Side chain swaps in a minibinder against a DUF2383 protein

The binder covers a mostly helical surface on its target, a DUF2383 domain-containing protein from Methylococcales. Methionine, phenylalanine and leucine side chains form a nonpolar patch there, bordered by arginines and acidic residues. All structures and outcomes described here came from a structure prediction model rather than from measurement, and real binding may differ.

Target sequence: MRSCCKQVKEFVIFGRQLHAVIVRLYETLGEHAELERVRMLLDFLQRHERNLETALARFEKNSRGGILEAWLEYSPSLNAGQVLDDIKLPEKPSSDDIFAAALKFDDTLIELYRELAVKAADHKTREVFQNLLKLEEGEKNQIVRAALSLQDM

Starting binder, 67 residues: SAEEQESNALFVLKMIEHFPDAQDLLKHAAKLELTDDQKEEIIRGLAERFGDGPDSLRKRLQAAIDQ

This is the structural model for those sequences.
């Protein structure tokens, strides 16, 4: 009878898992890429995703005071594999295709963390998700800046 | 071709500000078709961005090319 609710830790674990599978996606694309420019872009993106995965793993390890066990009355479906499946990348993706996918992954987490901050029952839980939101927005800003740098090529 | 070299050079130059250090970018640049002038332009950009010495960067780029 917990269909109404999820704990903070379930959302943090989902975020870490999503970043981990995105790293594997970028690794696979890079291994099969024919253009070095595409490999360079994927190396850039992969590094950012690994940094975010590591940050979330560290947060999970270091959390105290029961914050990971706090409950939200909000129980969305959390499926990292489905997020990847919903991005329908072409067989030979361009740099633009890869940037679009990267921004959509970031937007998925940004939208989730924003809703979780709204749904949070107390200020400590809200602060967790506001901090995670800020982290993901920072990542998106770096990806947008890179995409704009390459826009006229 | 000259068009491919110009595209490669521009791409590398635009990515300089987005990489965390020179070595990762030098590894990719070593695999691209670039003129000597374009290599020097990239070296100058990396030196400016990261503070590495131009002579050190030239040596590292050539070592990566020779692999």
């Amino acid at each position: 009878m917990r269909s109404c609710c999820k704990q903070v830790k379930e959302f943090v674990i989902f975020g870490r898992q999503l970043h981990a599978v995105i790293v594997r996606l970028y690794e696979t694309l890079g291994e099969h890429a024919e253009l070095e420019r595409v490999r360079m872009l994927l190396d850039f993106l992969q590094r950012h995703e690994r940094n975010l995965e590591t940050a979330l793993a560290r947060f999970e390890k270091n959390s105290r005071g029961g914050i990971l066990e706090a409950w939200l009355e909000y129980s969305p479906s959390l499926n990292a594999g489905q997020v990847l499946d919903d991005i329908k990348l072409p067989e030979k993706p361009s740099s633009d295709d890869i940037f679009a996918a990267a921004l959509k992954f970031d937007d998925t987490l940004i939208e989730l963390y924003r809703e979780l901050a709204v749904k949070a029952a107390d200020h400590k839980t809200r602060e967790v998700f506001q901090n995670l939101l800020k982290l993901e927005e920072g990542e998106k800003n770096q990806i947008v800046r890179a995409a704009l740098s390459l826009q006229d090529m | 071709s000259a068009e491919e070299q110009e595209s490669n050079a521009l791409f590398v130059l635009k990515m300089i500000e987005h990489f965390p250090d020179a070595q990762d970018l030098l590894k990719h640049a070593a695999k691209l078709e670039l003129t000597d002038d374009q290599k020097e332009e990239i070296i100058r950009g990396l030196a400016e961005r990261f503070g590495d010495g131009p002579d050190s960067l030239r040596k590292r780029l050539q070592a990566a090319i020779d692999q």

In the starting model, the binder's first helix lay across target Arg37, Met40 and Phe44 and the stretch from Arg145 to Met153. Its second helix faced target Glu36, Arg39, Met40, Asp43 and Arg47. Every swap was made in the binder, and each candidate was built from and compared with the current lead, the best design up to that point.

1. The binder was changed by Ser7Leu, at a first-helix serine that only grazed target Arg37 and Met153. No net effect on binding was predicted, and the starting design remained the lead. Leucine made equally faint contact. Elsewhere, binder Glu4 gained a salt bridge to target Arg37 and binder Val12 met target Met40, without evident benefit.

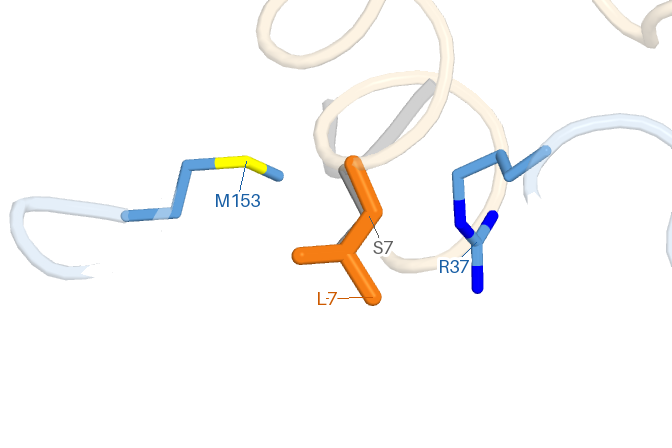
Ser7Leu is shown near target Arg37 and Met153, with the old side chain gray, the new one orange and target residues blue. Each close-up shows one of several predicted models, with close polar atoms joined by dashes; the discussion ignores those that don't recur across predictions.

2. The His18Thr candidate replaced a first-helix histidine that rested against target Phe44, Arg145 and Ala146 and hydrogen-bonded to Ser149. It was predicted to be much the weaker binder and was dropped. The model could not place it reliably on the target. Threonine is probably too short to supply the ring's combination of packing and hydrogen bonding, and its branched shape suits helices poorly.

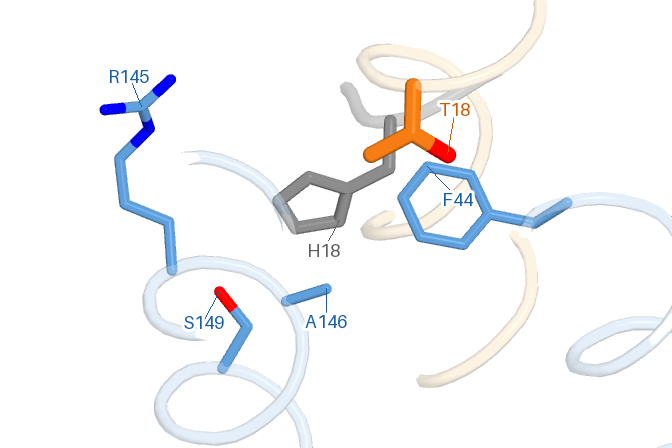
His18Thr is shown with target Phe44, Arg145, Ala146 and Ser149.

3. Glu17His altered a first-helix glutamate that formed a salt bridge with target Arg145. In the model, this looked like a worse binder than the current lead, so glutamate stayed. Histidine found no lasting partner, and binder Asn8 lost its hydrogen bond to target Arg37, although binder Val12 and Leu25 gained contact with target Met40. Losing a negative charge near the arginine may explain the decline.

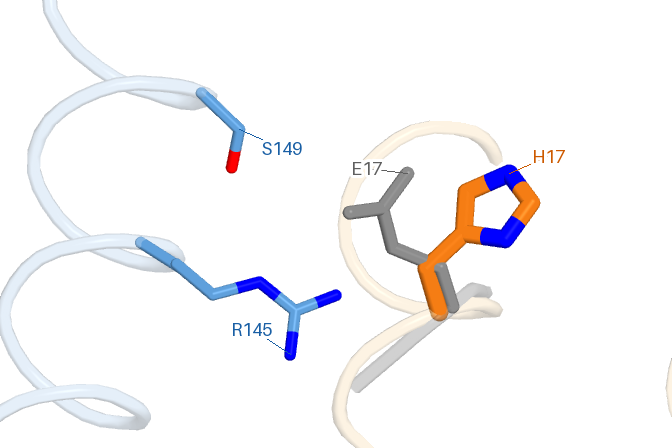
Glu17His is shown with target Arg145 and Ser149.

4. The second helix was changed by Asp24Ser. The aspartate had paired with target Arg47 while sitting close to the like charge of target Asp43. Enhanced binding was predicted, and this candidate became the lead. Serine hardly reached either residue, but binder Lys27 now formed a salt bridge with target Asp43, binder His28 packed against that same aspartate, and binder Leu25 met target Met40. Relief of repulsion probably let the helix settle, outweighing the lost pairing.

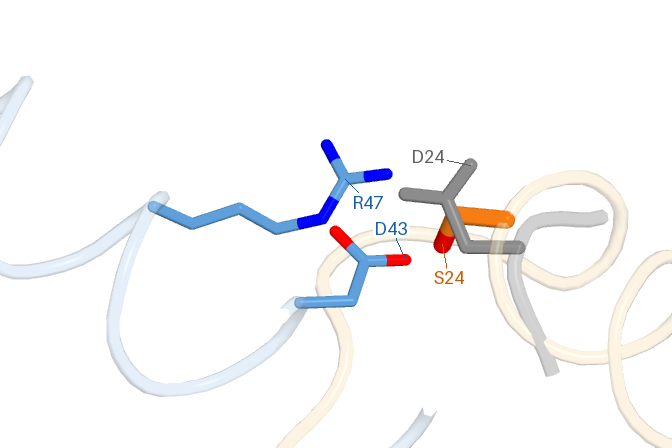
Asp24Ser is shown with target Asp43 and Arg47.

5. The Phe11Val candidate replaced a first-helix ring that lay against target Arg37, Met40, Leu150 and Met153. It was computed to bind far more weakly and was set aside. No dependable arrangement of the complex emerged. Valine is also nonpolar, but it presumably could not span this broad patch, and its branching may have strained the helix.

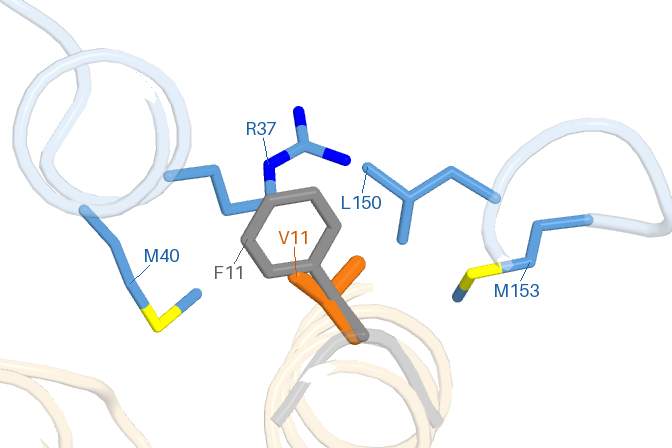
Phe11Val is shown with target Arg37, Met40, Leu150 and Met153.

6. His28Asp exchanged a second-helix histidine that hydrogen-bonded to target Glu36 and Asp43 and packed against Arg39, Met40 and Asp43. The modelled candidate looked like a worse binder and was not kept. Aspartate retained contact with target Met40 and paired with Arg47, but it lost the hydrogen bonds and brought a negative charge near Asp43. Packing by binder Met15, Pro20 and Leu25 also diminished, while Phe11 and His18 gained some. An acid seems a poor substitute for a hydrogen bond donor between acidic neighbors.

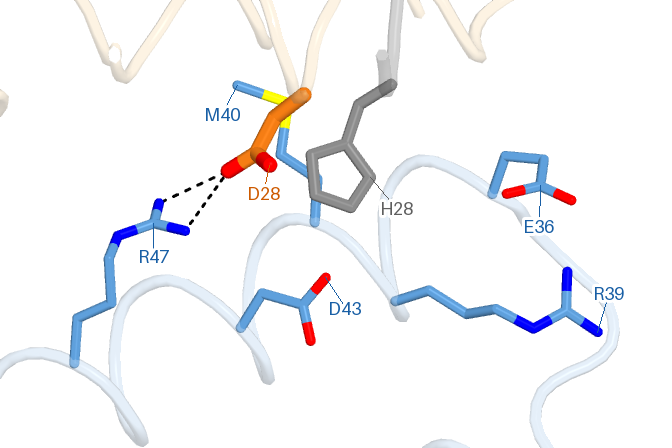
His28Asp is shown with target Glu36, Arg39, Met40, Asp43 and Arg47.

7. The first helix was changed by Glu6Leu, at a glutamate with no persistent target contact. Severe impairment of binding was predicted, and the lead stood. The candidate's placement on the target was uncertain, and the interface contacts do not explain the loss.

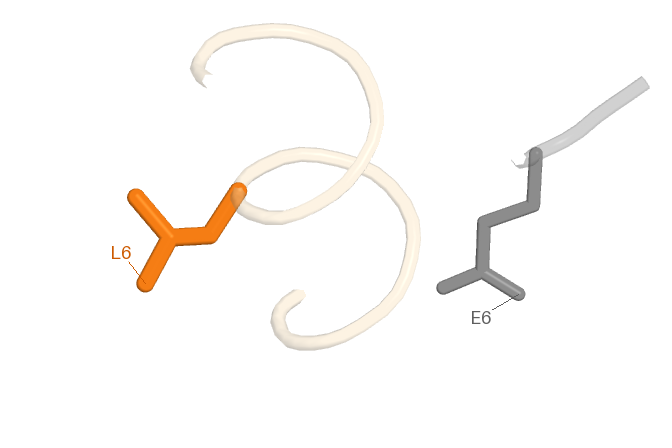
Glu6Leu is shown laid onto the earlier design's pose, with no target residue close enough to draw.

8. The Phe11Ala+Glu17Gln candidate altered both the ring that covered target Arg37, Met40, Leu150 and Met153 and a glutamate that, in this lead, only brushed target Arg145. It was predicted to be the weaker binder, and neither swap was kept. Alanine reached only target Arg37 and Met153, and glutamine skimmed Ser149. Binder Lys14 lost some packing and Lys27 its salt bridge, while binder Ser24 gained a hydrogen bond to target Arg47. Reduced nonpolar coverage is a plausible cause, but the swaps were not separated. The decline was smaller than with Phe11Val, so size at position 11 cannot be the whole account.

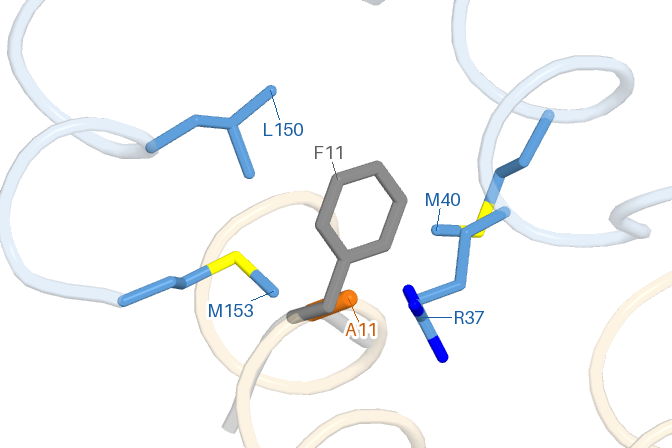
Phe11Ala is shown with target Arg37, Met40, Leu150 and Met153.

9. His28Asn put an amide in place of the ring that linked target Glu36 and Asp43. By prediction it looked like a much worse binder, so histidine stayed. Asparagine still touched target Met40 and hydrogen-bonded to Asp43, but it no longer engaged Glu36 or Arg39. Binder Lys27 lost its salt bridge, and packing shifted along the first helix. The shorter side chain apparently could not bridge the acids, though the contacts leave unclear why it fared worse than aspartate.

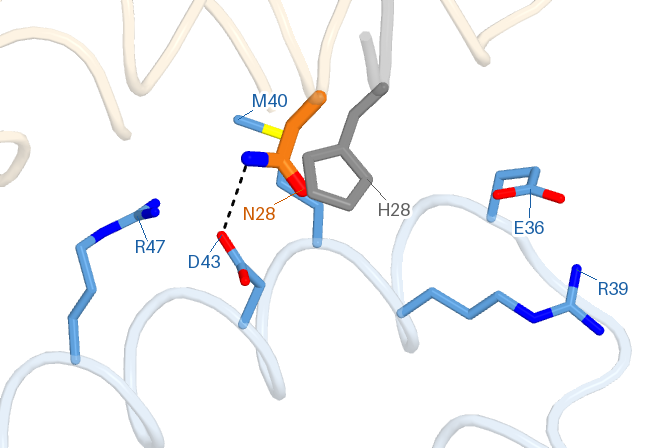
His28Asn is shown with target Glu36, Arg39, Met40, Asp43 and Arg47.

10. The binder was changed by Leu32Met, in the loop after the second helix, where leucine leaned on target Glu36. The computed result was enhanced binding, and the swap joined Asp24Ser in the lead. Methionine kept that contact and also reached target Arg37. Its longer, flexible chain probably fitted better along the hydrocarbon portions of these charged residues.

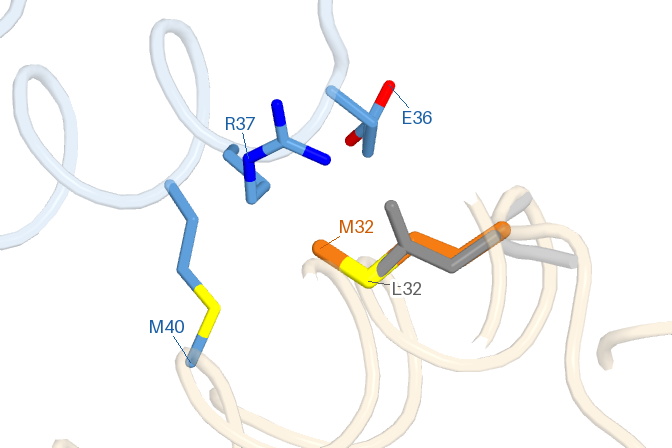
Leu32Met is shown with target Glu36, Arg37 and Met40.

11. The His28Lys candidate was built from this new lead, in which histidine still bonded to target Glu36 and Asp43 and lay against Arg39 and Met40. It was predicted to be by far the weaker binder and was discarded. The model gave no trustworthy bound position. A positive charge near the acids was evidently not enough, which suggests that the ring's shape and hydrogen bond geometry mattered.

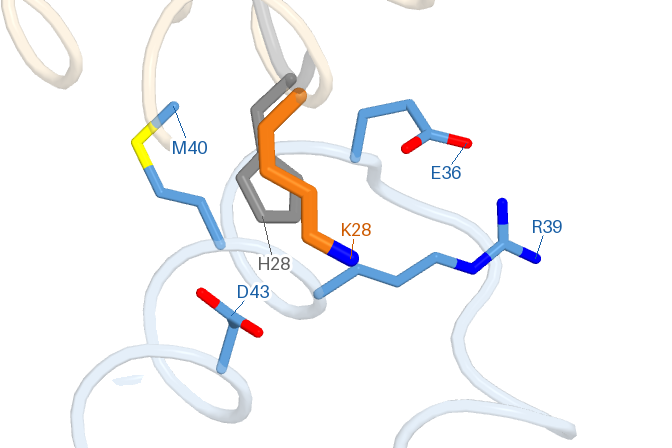
His28Lys is shown with target Glu36, Arg39, Met40 and Asp43.

12. Lys27Arg exchanged the second-helix lysine that formed a salt bridge with target Asp43. In the model it looked like neither a better nor a worse binder, and lysine was retained. Arginine kept the charge but made no consistent target contact, so the salt bridge may have contributed little, as is common for ion pairs exposed to water.

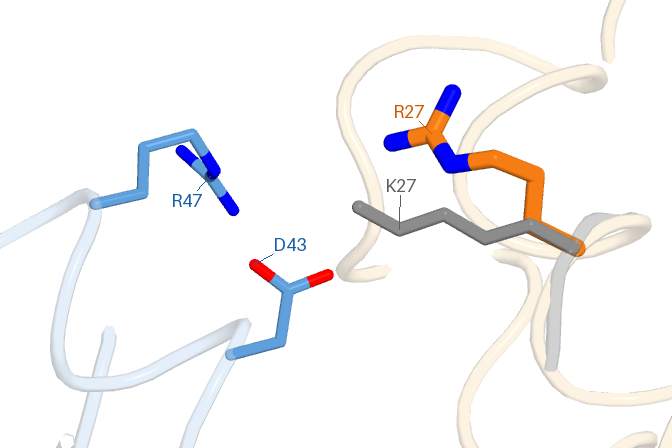
Lys27Arg is shown with target Asp43 and Arg47.

13. The binder was changed by Phe11Trp+Leu25Val. The phenylalanine had covered target Arg37, Met40, Leu150 and Met153, and the second-helix leucine had touched Met40. Binding was predicted to improve, and both swaps entered the lead. Tryptophan gave up target Met40, kept the other partners, reached Ser95 and hydrogen-bonded to the backbone of Arg37, while valine stayed against Met40. The broader indole ring and its NH donor offer a plausible explanation, but neither swap was tested alone, so the gain belongs to the pair.

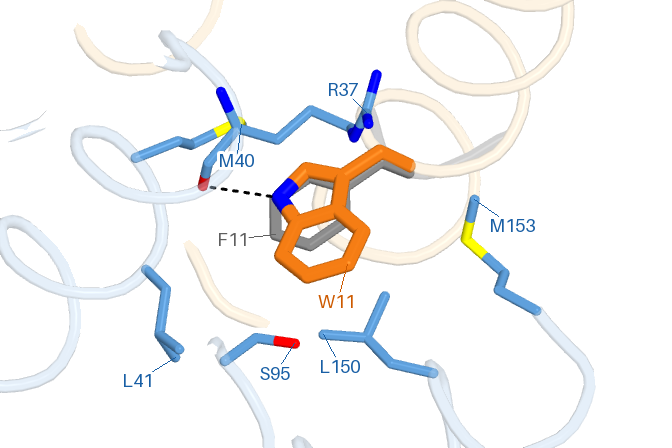
Phe11Trp is shown with target Arg37, Met40, Leu41, Ser95, Leu150 and Met153.

14. The Phe19Leu+His28Asn candidate replaced a loop phenylalanine lying against target Met40, Asp43, Phe44 and Arg47, along with the histidine bonded to target Glu36 and Asp43. It was computed to be a far weaker binder and was dropped. Leucine held only target Met40 and Phe44, and asparagine again missed Glu36. Added packing of binder His18 on target Ser149 did not compensate. Since His28Asn alone had caused a large decline earlier, the cost of Phe19Leu remained unknown.

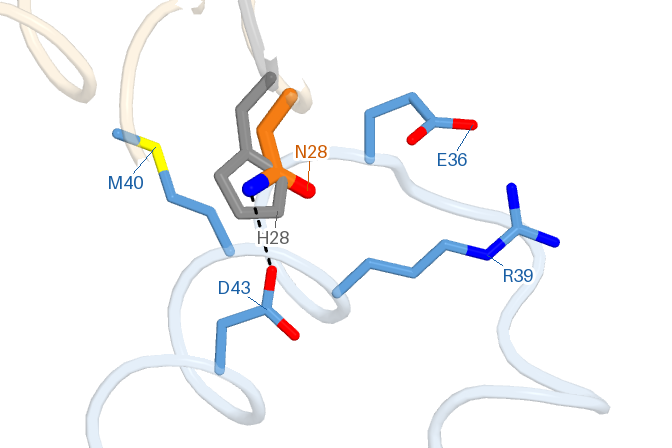
His28Asn is shown with target Glu36, Arg39, Met40 and Asp43.

15. Ser24Arg replaced the second-helix serine that scarcely reached target Asp43 and Arg47. Its predicted binding looked level with that of the current lead, which kept serine. Arginine paired with target Asp43 but also lay against the like-charged Arg47. Binder Lys27 lost its own salt bridge, and binder His28 regained contact with target Arg39. These gains and losses may have cancelled, since either charge at position 24 meets both an attractive and a repulsive neighbor.

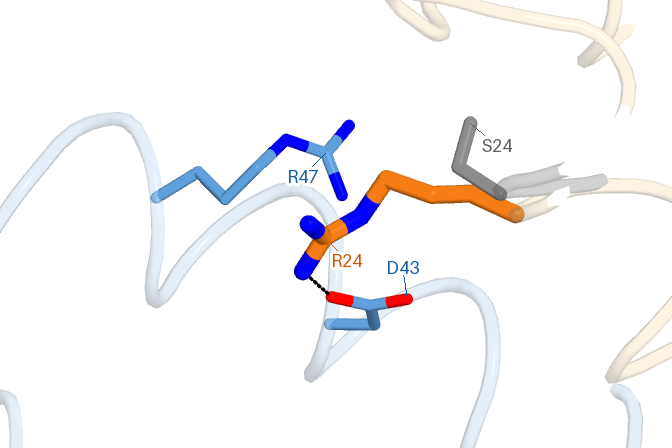
Ser24Arg is shown with target Asp43 and Arg47.

16. The first helix was changed by Ser7Asn, at a serine that by now rested on target Arg37. No net change in binding was computed, and the swap was not carried forward. Asparagine only brushed target Arg37 and Met153. Together with the leucine result, this suggested a tolerant position at the rim of the interface.

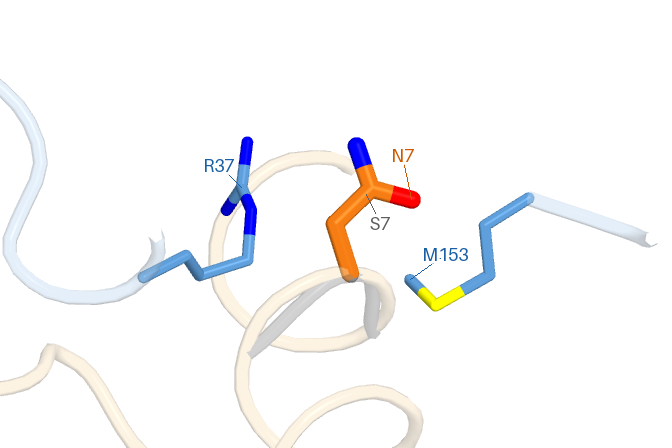
Ser7Asn is shown with target Arg37 and Met153.

17. The Lys27Tyr candidate replaced a lysine that paired with target Asp43 while lying near the positive charge of target Arg47. It was predicted to be neither stronger nor weaker, leaving the lead unchanged. Tyrosine found no stable partner, and binder Ser24 gained a hydrogen bond to target Arg47. As with arginine at this position, the salt bridge appeared dispensable.

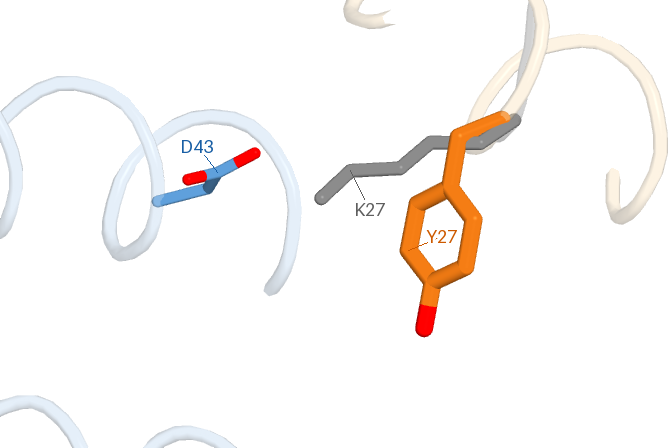
Lys27Tyr is shown with target Asp43.

18. Lys14Val exchanged a first-helix lysine that stretched along target Ser149, Leu150 and Met153. The modelled candidate looked like a worse binder and was not kept. Valine touched target Ser149 and Leu150 but missed Met153. Binder Met15 also lost contact with target Leu150, and binder His18 lost its hydrogen bond to target Ser149. Lysine's long hydrocarbon stem probably served as a packing surface that valine could not match.

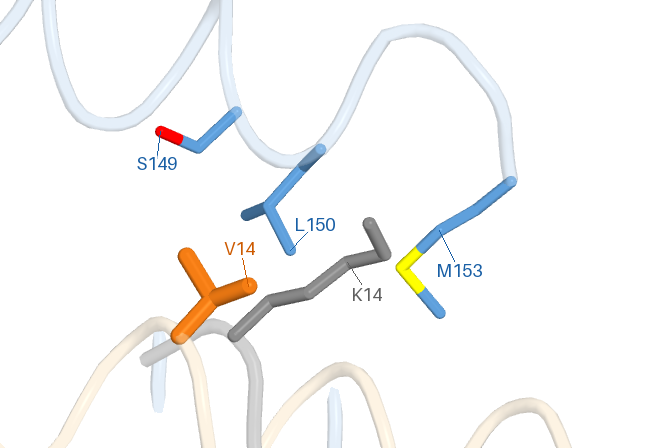
Lys14Val is shown with target Ser149, Leu150 and Met153.

The best design overall was candidate 13, which carried Phe11Trp+Asp24Ser+Leu25Val+Leu32Met. It was predicted to bind far better than the start, and its interface was modelled with confidence.

Final binder sequence: SAEEQESNALWVLKMIEHFPDAQSVLKHAAKMELTDDQKEEIIRGLAERFGDGPDSLRKRLQAAIDQ

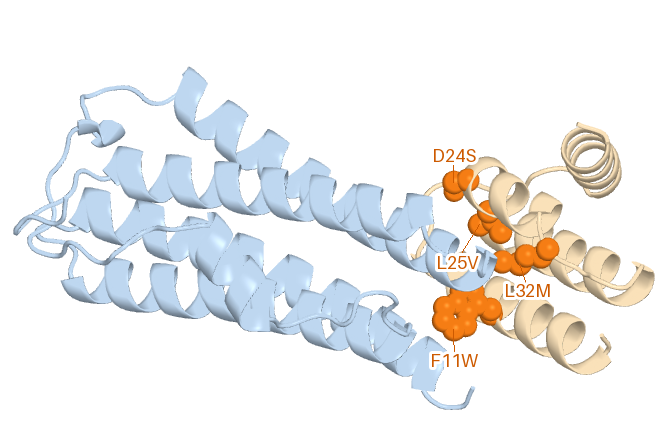
The whole final complex is shown with the target pale blue, the binder pale orange and the side chains that differ from the start as orange spheres.

The predictions favor a binder that covers the target's nonpolar patch with rings and long side chains. At binder position 11 they favor a large aromatic residue against target Arg37, Leu150 and Met153, with tryptophan doing best in the company of binder Val25. They favor histidine at position 18, beside target Phe44 and Ser149, and at position 28, where it links target Glu36 and Asp43. Reach also appears useful at positions 14 and 32, filled by lysine and methionine. Binder Met15 and Phe19 complete the modelled cover over target Met40 and Phe44, although neither was varied alone.

The predictions disfavor aspartate at binder position 24 or 28, near target Asp43, as well as asparagine or lysine at 28 and short branched residues at 11, 14 and 18. They also support keeping binder Glu6 and Glu17, even though neither held a firm target contact in the final model. Positions 7 and 27 accepted the alternatives tried without predicted gain or loss, and position 24 was served about equally well by serine and arginine.